The target is a PRC-barrel domain-containing protein from a Solirubrobacterales bacterium: MAAARTTQRLYGATKPGVAEARSWIGSRVTDSFGSGLGRLEDVWVDAEKGEPSWLLLREGRFGNGRHRLAPFEGATAGGGQVWLPFERDKVRSSPEIGSNEILTQALGDRLRKHYGVS

The starting binder is a 124-residue nanobody: QVQLQESGGGLVQTGGSLRLSCKASGRIDNMIPLAWSRQAPGKQREFVASIILTDDSTYYSGSVKGRFTVSRDNAKETVYLQMNDLKPEDSAVYYCAALVLENEGGQGRMTFYWGRGTQVTVSS

Residues are numbered sequentially along each chain, not by an antibody scheme. All structures and binding changes here are computed predictions, not observations.

The site spans target strand residues Thr76 to Gly78, Gln81 and Trp83, along with loops carrying Phe33 and Pro85. The nanobody meets it with its three binding loops, CDR1 to CDR3, and part of its framework. Each variant is compared with the parent sequence, meaning the best design so far. Residues belong to the binder unless identified as the target's.

## Leu53

Does changing Leu53 to Trp make predicted binding tighter, looser or the same? Looser, so leucine stays.

This CDR2 leucine has no steady contact with the target, yet the variant cannot be placed on the target with confidence. The bulky indole may disturb the loop, but the contacts offer no explanation.

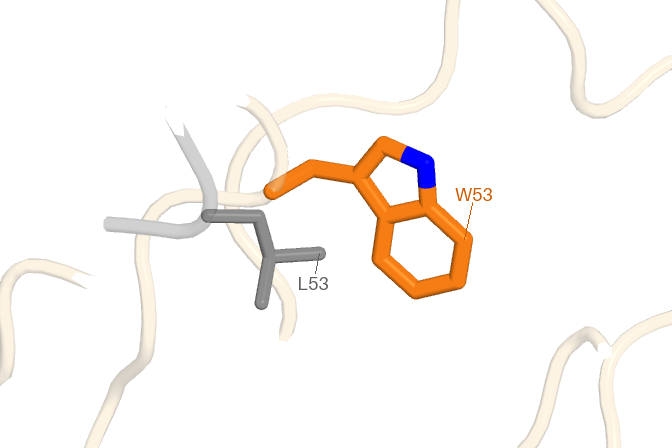
Leu53 to Trp, with the old side chain gray and the new one orange; target residues, blue in close-ups, are too distant to appear. Here and below, any dashes link polar atoms that lie close in one sampled model; the text counts only contacts that most of the models share.

## Pro33 and Gln107

Is Pro33 to Ala, together with Gln107 to Leu, bad news for binding? Yes, predicted binding suffers, and neither is kept.

Pro33 in CDR1 rests against target Thr76 and Trp83, while Gln107 in CDR3 has no lasting contact. The variant has no reliable binding pose. Losing proline's rigid, nonpolar ring is a plausible cause, though the replacements cannot be separated.

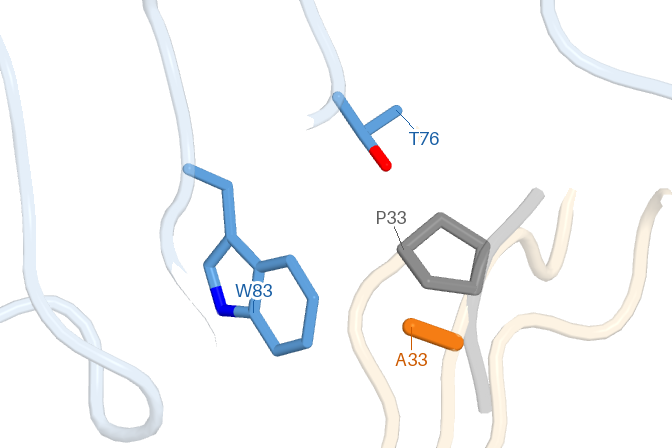
Pro33 to Ala, beside target Thr76 and Trp83.

## Tyr59

Is Tyr59 to Arg a gain-of-affinity replacement? No, it reduces predicted affinity and is dropped.

The CDR2 tyrosine lies against target Glu73 and Gly74. Arginine might seem a natural partner for the glutamate, but no convincing complex emerges. A long, flexible, charged side chain may fit this surface less well than the ring.

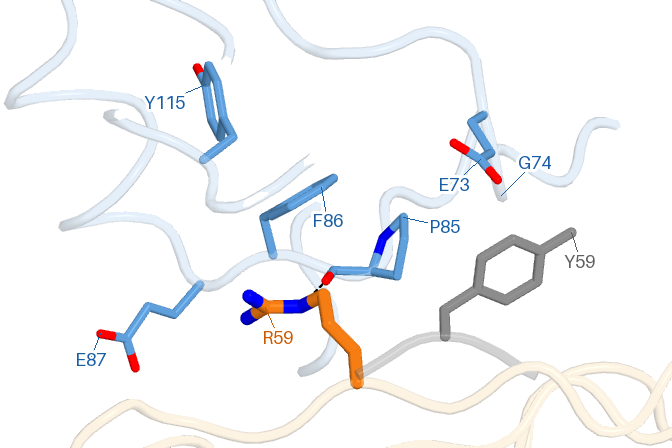
Tyr59 to Arg, with target residues including Glu73, Gly74 and Pro85.

## Phe112

Is it fair to say that the Phe112 to Leu variant outperforms the parent sequence? Yes, it is predicted to bind better, and Leu112 is carried forward.

The CDR3 phenylalanine touches target Ser32, Phe33 and Gly34, whereas leucine touches only Phe33. Elsewhere, binder Asp55 gains a hydrogen bond to target Thr14. A smaller hydrophobic side chain may settle more comfortably against the target's aromatic ring.

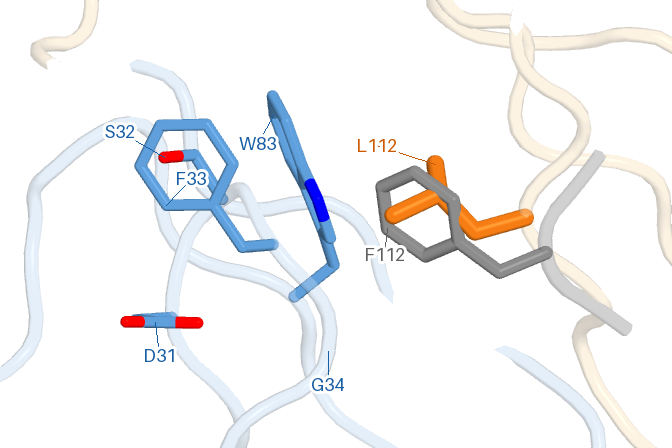
Phe112 to Leu, near target Asp31 to Gly34 and Trp83.

## Ala35 and Leu99

What is the verdict on Ala35 to Val with Leu99 to Tyr: tighter, looser or the same? Far looser in the prediction, so both are discarded.

Ala35 in CDR1 and Leu99 in CDR3 both meet target Trp83, as do their replacements. Tyr99 gives up target Thr76 and hydrogen bonds to the backbone of target Ser32 and Gly34. The binder shifts and loses the Asp55 bond, suggesting that the combined bulk crowds the tryptophan.

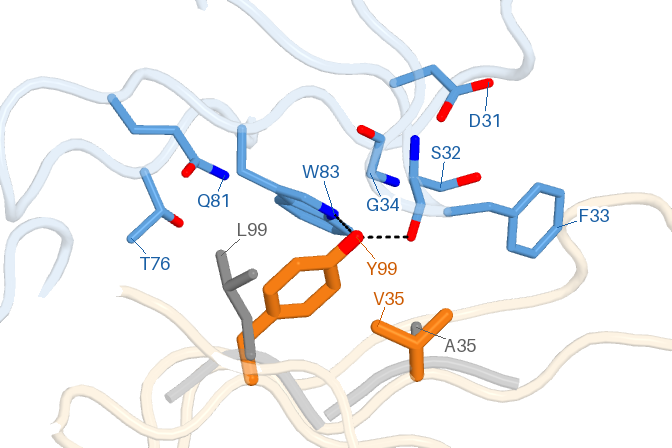
Leu99 to Tyr and Ala35 to Val, with target Ser32, Gly34, Thr76 and Trp83.

## Ile32

Does Ile32 to Tyr spell trouble for binding? No, the predicted effect is about neutral, and the parent sequence stands.

In CDR1, isoleucine touches target Thr76. Tyrosine preserves that contact, reaches target Leu10 and Tyr11, and hydrogen bonds to the latter's backbone, while the binder's Asp55 bond disappears. A broader contact surface need not be a better one.

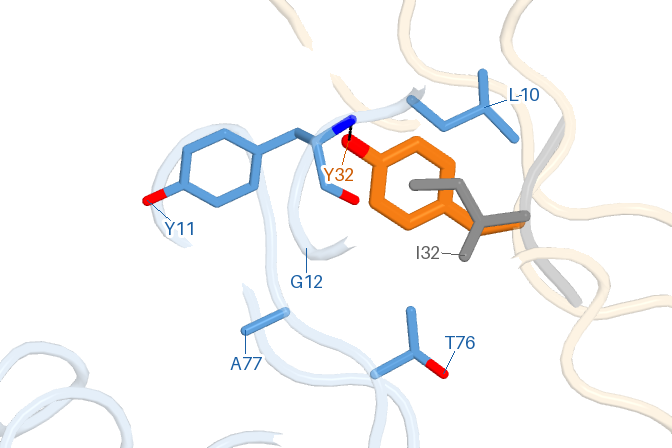
Ile32 to Tyr near target Leu10, Tyr11 and Thr76, with the old binder laid onto the new pose.

## Pro33

Does Pro33 to Asp bring a gain in affinity? No, computed affinity falls sharply, and proline remains.

With proline's packing on target Thr76 and Trp83 removed, no dependable pose is found. Burying a carboxylate against tryptophan is probably costly. Aspartate, like alanine before it, also lacks the ring that may hold CDR1 in shape.

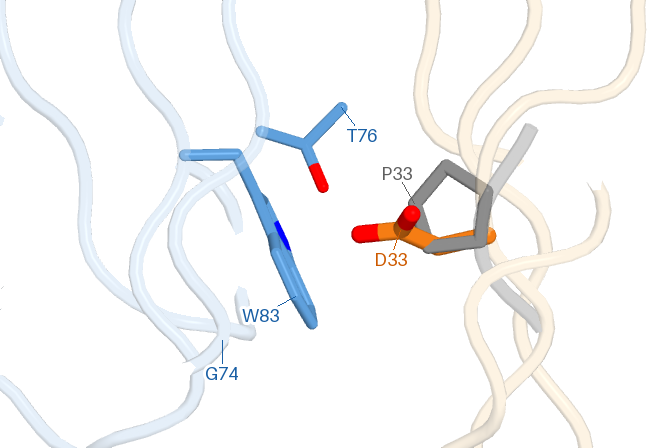
Pro33 to Asp near target Gly74, Thr76 and Trp83, with the variant laid onto the earlier pose.

## Ile52 and Leu99

Does the variant combining Ile52 to Val and Leu99 to Ala outperform the parent sequence? No, its modelled binding is much weaker, and it is set aside.

Ile52 in CDR2 only grazes target Gly74 and Thr76, and valine still brushes Thr76. Ala99 loses leucine's hold on target Thr76 and Trp83. The binder moves, bringing its Thr54 against target Tyr11 and breaking the Asp55 bond. A gap at position 99 is the likelier cause, though it is not isolated.

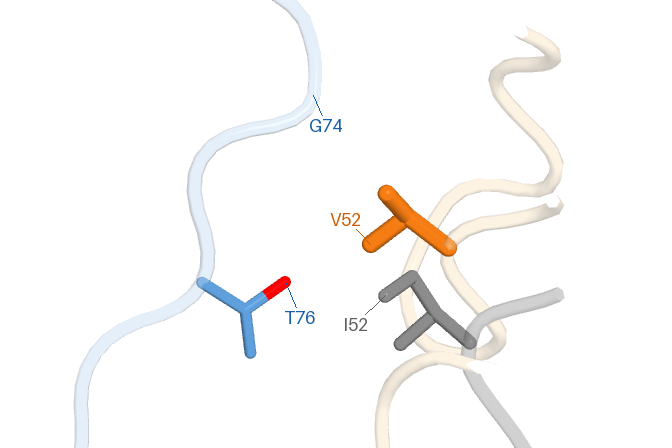
Ile52 to Val, beside target Gly74 and Thr76.

## Tyr59 revisited

Is binding tighter, looser or the same with Tyr59 to Thr? About the same, as predicted, so tyrosine stays.

Threonine leaves target Glu73 and Gly74 for target Pro85, and the binder's Asp55 bond is lost. Its methyl group may pack well enough on the proline ring to compensate.

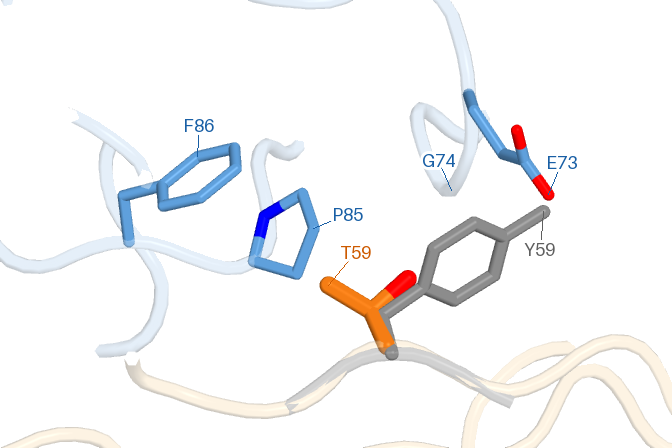
Tyr59 to Thr near target Glu73, Gly74 and Pro85, with the old binder laid onto the new pose.

## Ser50 and Tyr59

Is Ser50 to Trp plus Tyr59 to Pro bad news? Yes, predicted binding suffers greatly, and neither is retained.

In the parent sequence, Ser50 skims target Trp83 and Pro85, and Tyr59 meets target Glu73 and Gly74. The variant cannot be positioned reliably. Tryptophan may overfill the space, proline may distort the CDR2 backbone, or both.

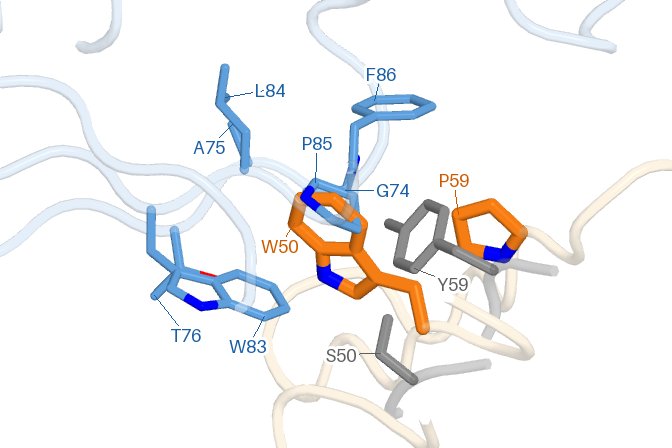
Ser50 to Trp and Tyr59 to Pro near target Gly74, Trp83 and Pro85, with the variant laid onto the earlier pose.

## Met31

Is Met31 to Ile a replacement that raises affinity? Yes, predicted affinity improves, and Ile31 joins Leu112 in the parent sequence.

Neither side chain steadily touches the target, so contacts do not explain the gain. Branched isoleucine might steady CDR1. The binder's Asp55 bond to target Thr14 is lost here too, which suggests that it is dispensable.

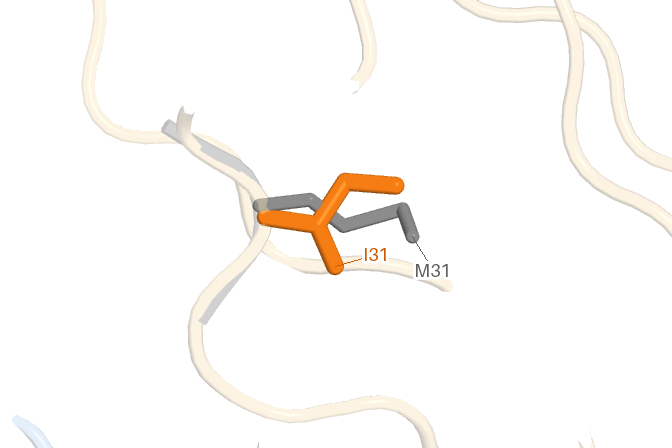
Met31 to Ile, with the old binder laid onto the new pose and no target residue near enough to draw.

## Thr54

Can the Thr54 to Asn variant be said to outperform the parent sequence? No, predicted binding is roughly on par, and threonine stays.

The CDR2 threonine sits against target Leu10 and Ala13, while the more polar asparagine only brushes target Tyr11, Gly12 and Ala13. Close packing on this stretch seems to contribute little.

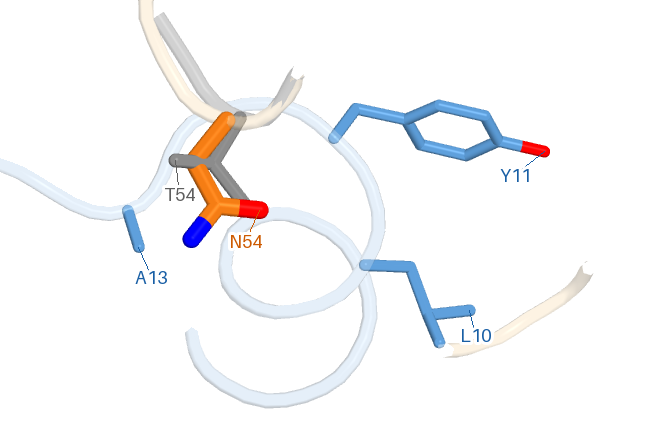
Thr54 to Asn, beside target Leu10, Tyr11 and Ala13.

## Asp56

Tighter, looser or the same: what does Asp56 to Gly do? Computed binding is about the same, and the replacement is not adopted.

This CDR2 position has no stable target contact before or after. Removing its charge and freeing its backbone apparently matter little.

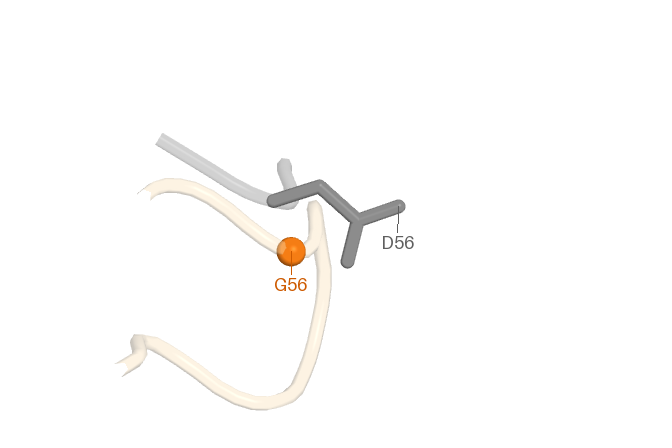
Asp56 to Gly, with no target residue close enough to show.

## Leu99 and Arg109

Does Leu99 to Pro, paired with Arg109 to His, hurt binding? Yes, the predicted loss is large, and both CDR3 replacements are dropped.

Proline keeps leucine's contact with target Trp83 but loses Thr76. Arg109 grazes target Gly79, and histidine grazes that residue and target Gln81. The pose shifts, separating binder Ile32 from target Thr76 and binder Phe47 from target Ser32. Proline's constrained backbone may reshape the base of CDR3, although histidine could contribute.

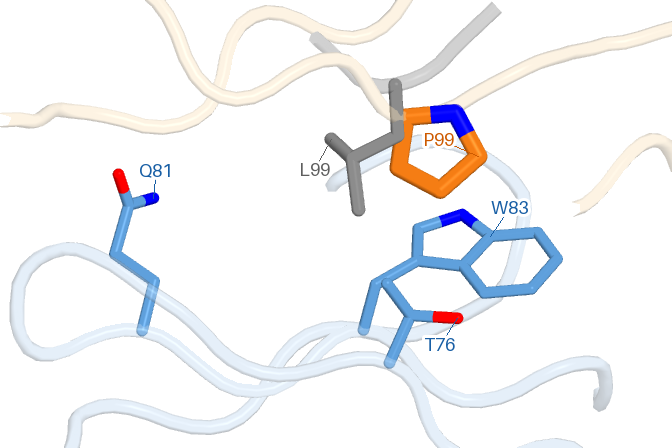
Leu99 to Pro, beside target Thr76, Gln81 and Trp83.

## Gly26 and Leu112

Do Gly26 to Tyr and Leu112 to Gly together gain affinity? No, they greatly reduce predicted affinity and are left behind.

Gly26 in CDR1 makes no steady contact, whereas Leu112 leans on target Phe33. No trustworthy pose remains. Removing the side chain at 112 probably uncovers that ring and loosens CDR3, but an effect of Tyr26 cannot be excluded.

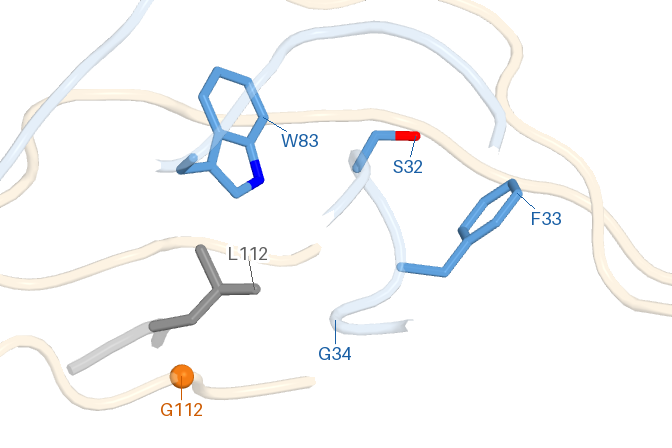
Leu112 to Gly, near target Ser32, Phe33, Gly34 and Trp83.

## Tyr59 again

Does the Tyr59 to Ser variant outperform the parent sequence? No, it is predicted to bind less well, so tyrosine remains.

Here tyrosine touches target Glu73 and Gly74 and hydrogen bonds to the glycine's backbone. Serine trades these for target Pro85, and binder Leu101 loses contact with target Gly78. Lacking threonine's methyl group, serine may compensate less well, although the two are tested in different parent sequences.

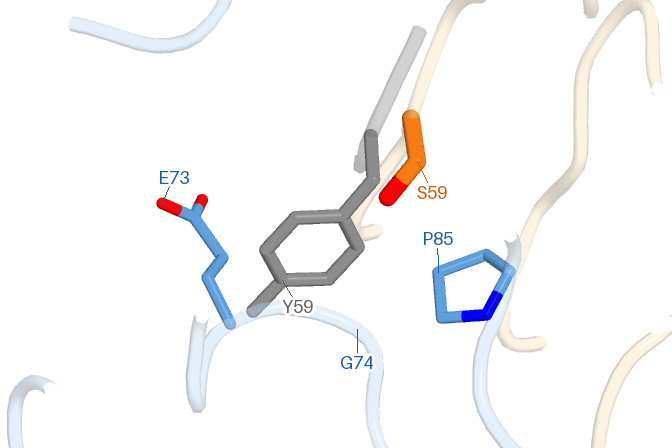
Tyr59 to Ser, beside target Glu73, Gly74 and Pro85.

## Leu99 and Met110

What is the verdict on Leu99 to Val with Met110 to Leu: tighter, looser or the same? Tighter in the prediction, and both are kept.

Valine releases target Thr76 but stays on Trp83. Further along CDR3, Leu110 also releases target Thr76, keeps methionine's contacts with target Ala77, Gly78 and Gln81, and makes a backbone hydrogen bond to that glutamine. These compact hydrophobic residues may seat the loop better on the strands, though neither can be credited alone.

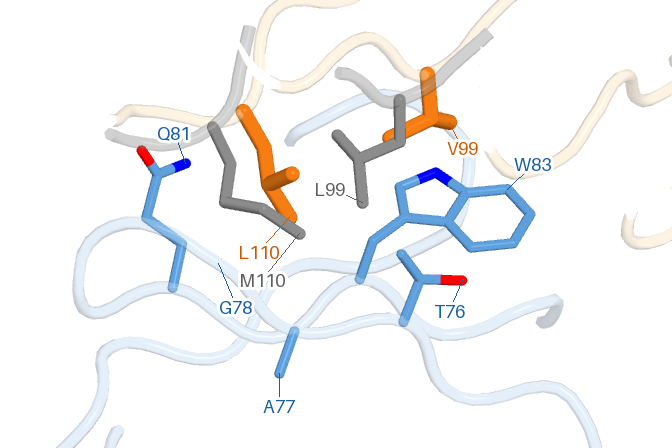
Met110 to Leu and Leu99 to Val, with target Thr76 to Gly78, Gln81 and Trp83.

## What the target wants

The best design combines Met31 to Ile, Leu99 to Val, Met110 to Leu and Phe112 to Leu. It has a confidently modelled interface and is predicted to bind far better than the starting nanobody.

Its sequence is: QVQLQESGGGLVQTGGSLRLSCKASGRIDNIIPLAWSRQAPGKQREFVASIILTDDSTYYSGSVKGRFTVSRDNAKETVYLQMNDLKPEDSAVYYCAAVVLENEGGQGRLTLYWGRGTQVTVSS

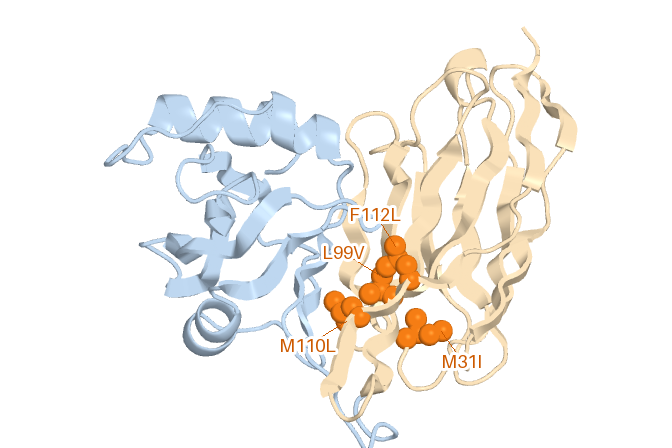
The final complex, with the target pale blue, the binder pale orange and side chains that differ from the start as orange spheres.

The predictions favor compact, nonpolar side chains around target Trp83, supplied by binder Pro33, Ala35 and Val99. At target Phe33 they favor leucine over phenylalanine at binder position 112, alongside the unvaried framework residues Ser37, Arg45 and Trp114. Leu110 suits the target's strands, while framework Phe47 covers target Ser32, Pro85 and Phe86 and makes a backbone hydrogen bond to target Glu87. Isoleucine is preferred to methionine at 31, and tyrosine or threonine to arginine or serine at 59.

The predictions argue against replacing Pro33, especially with aspartate. From paired replacements only, they also disfavor tyrosine, alanine or proline at 99, glycine at 112, and tryptophan at 50 with proline at 59. Extra contact with target Leu10 to Thr14 appears to offer little compared with a close, uncrowded fit around target Phe33 and Trp83.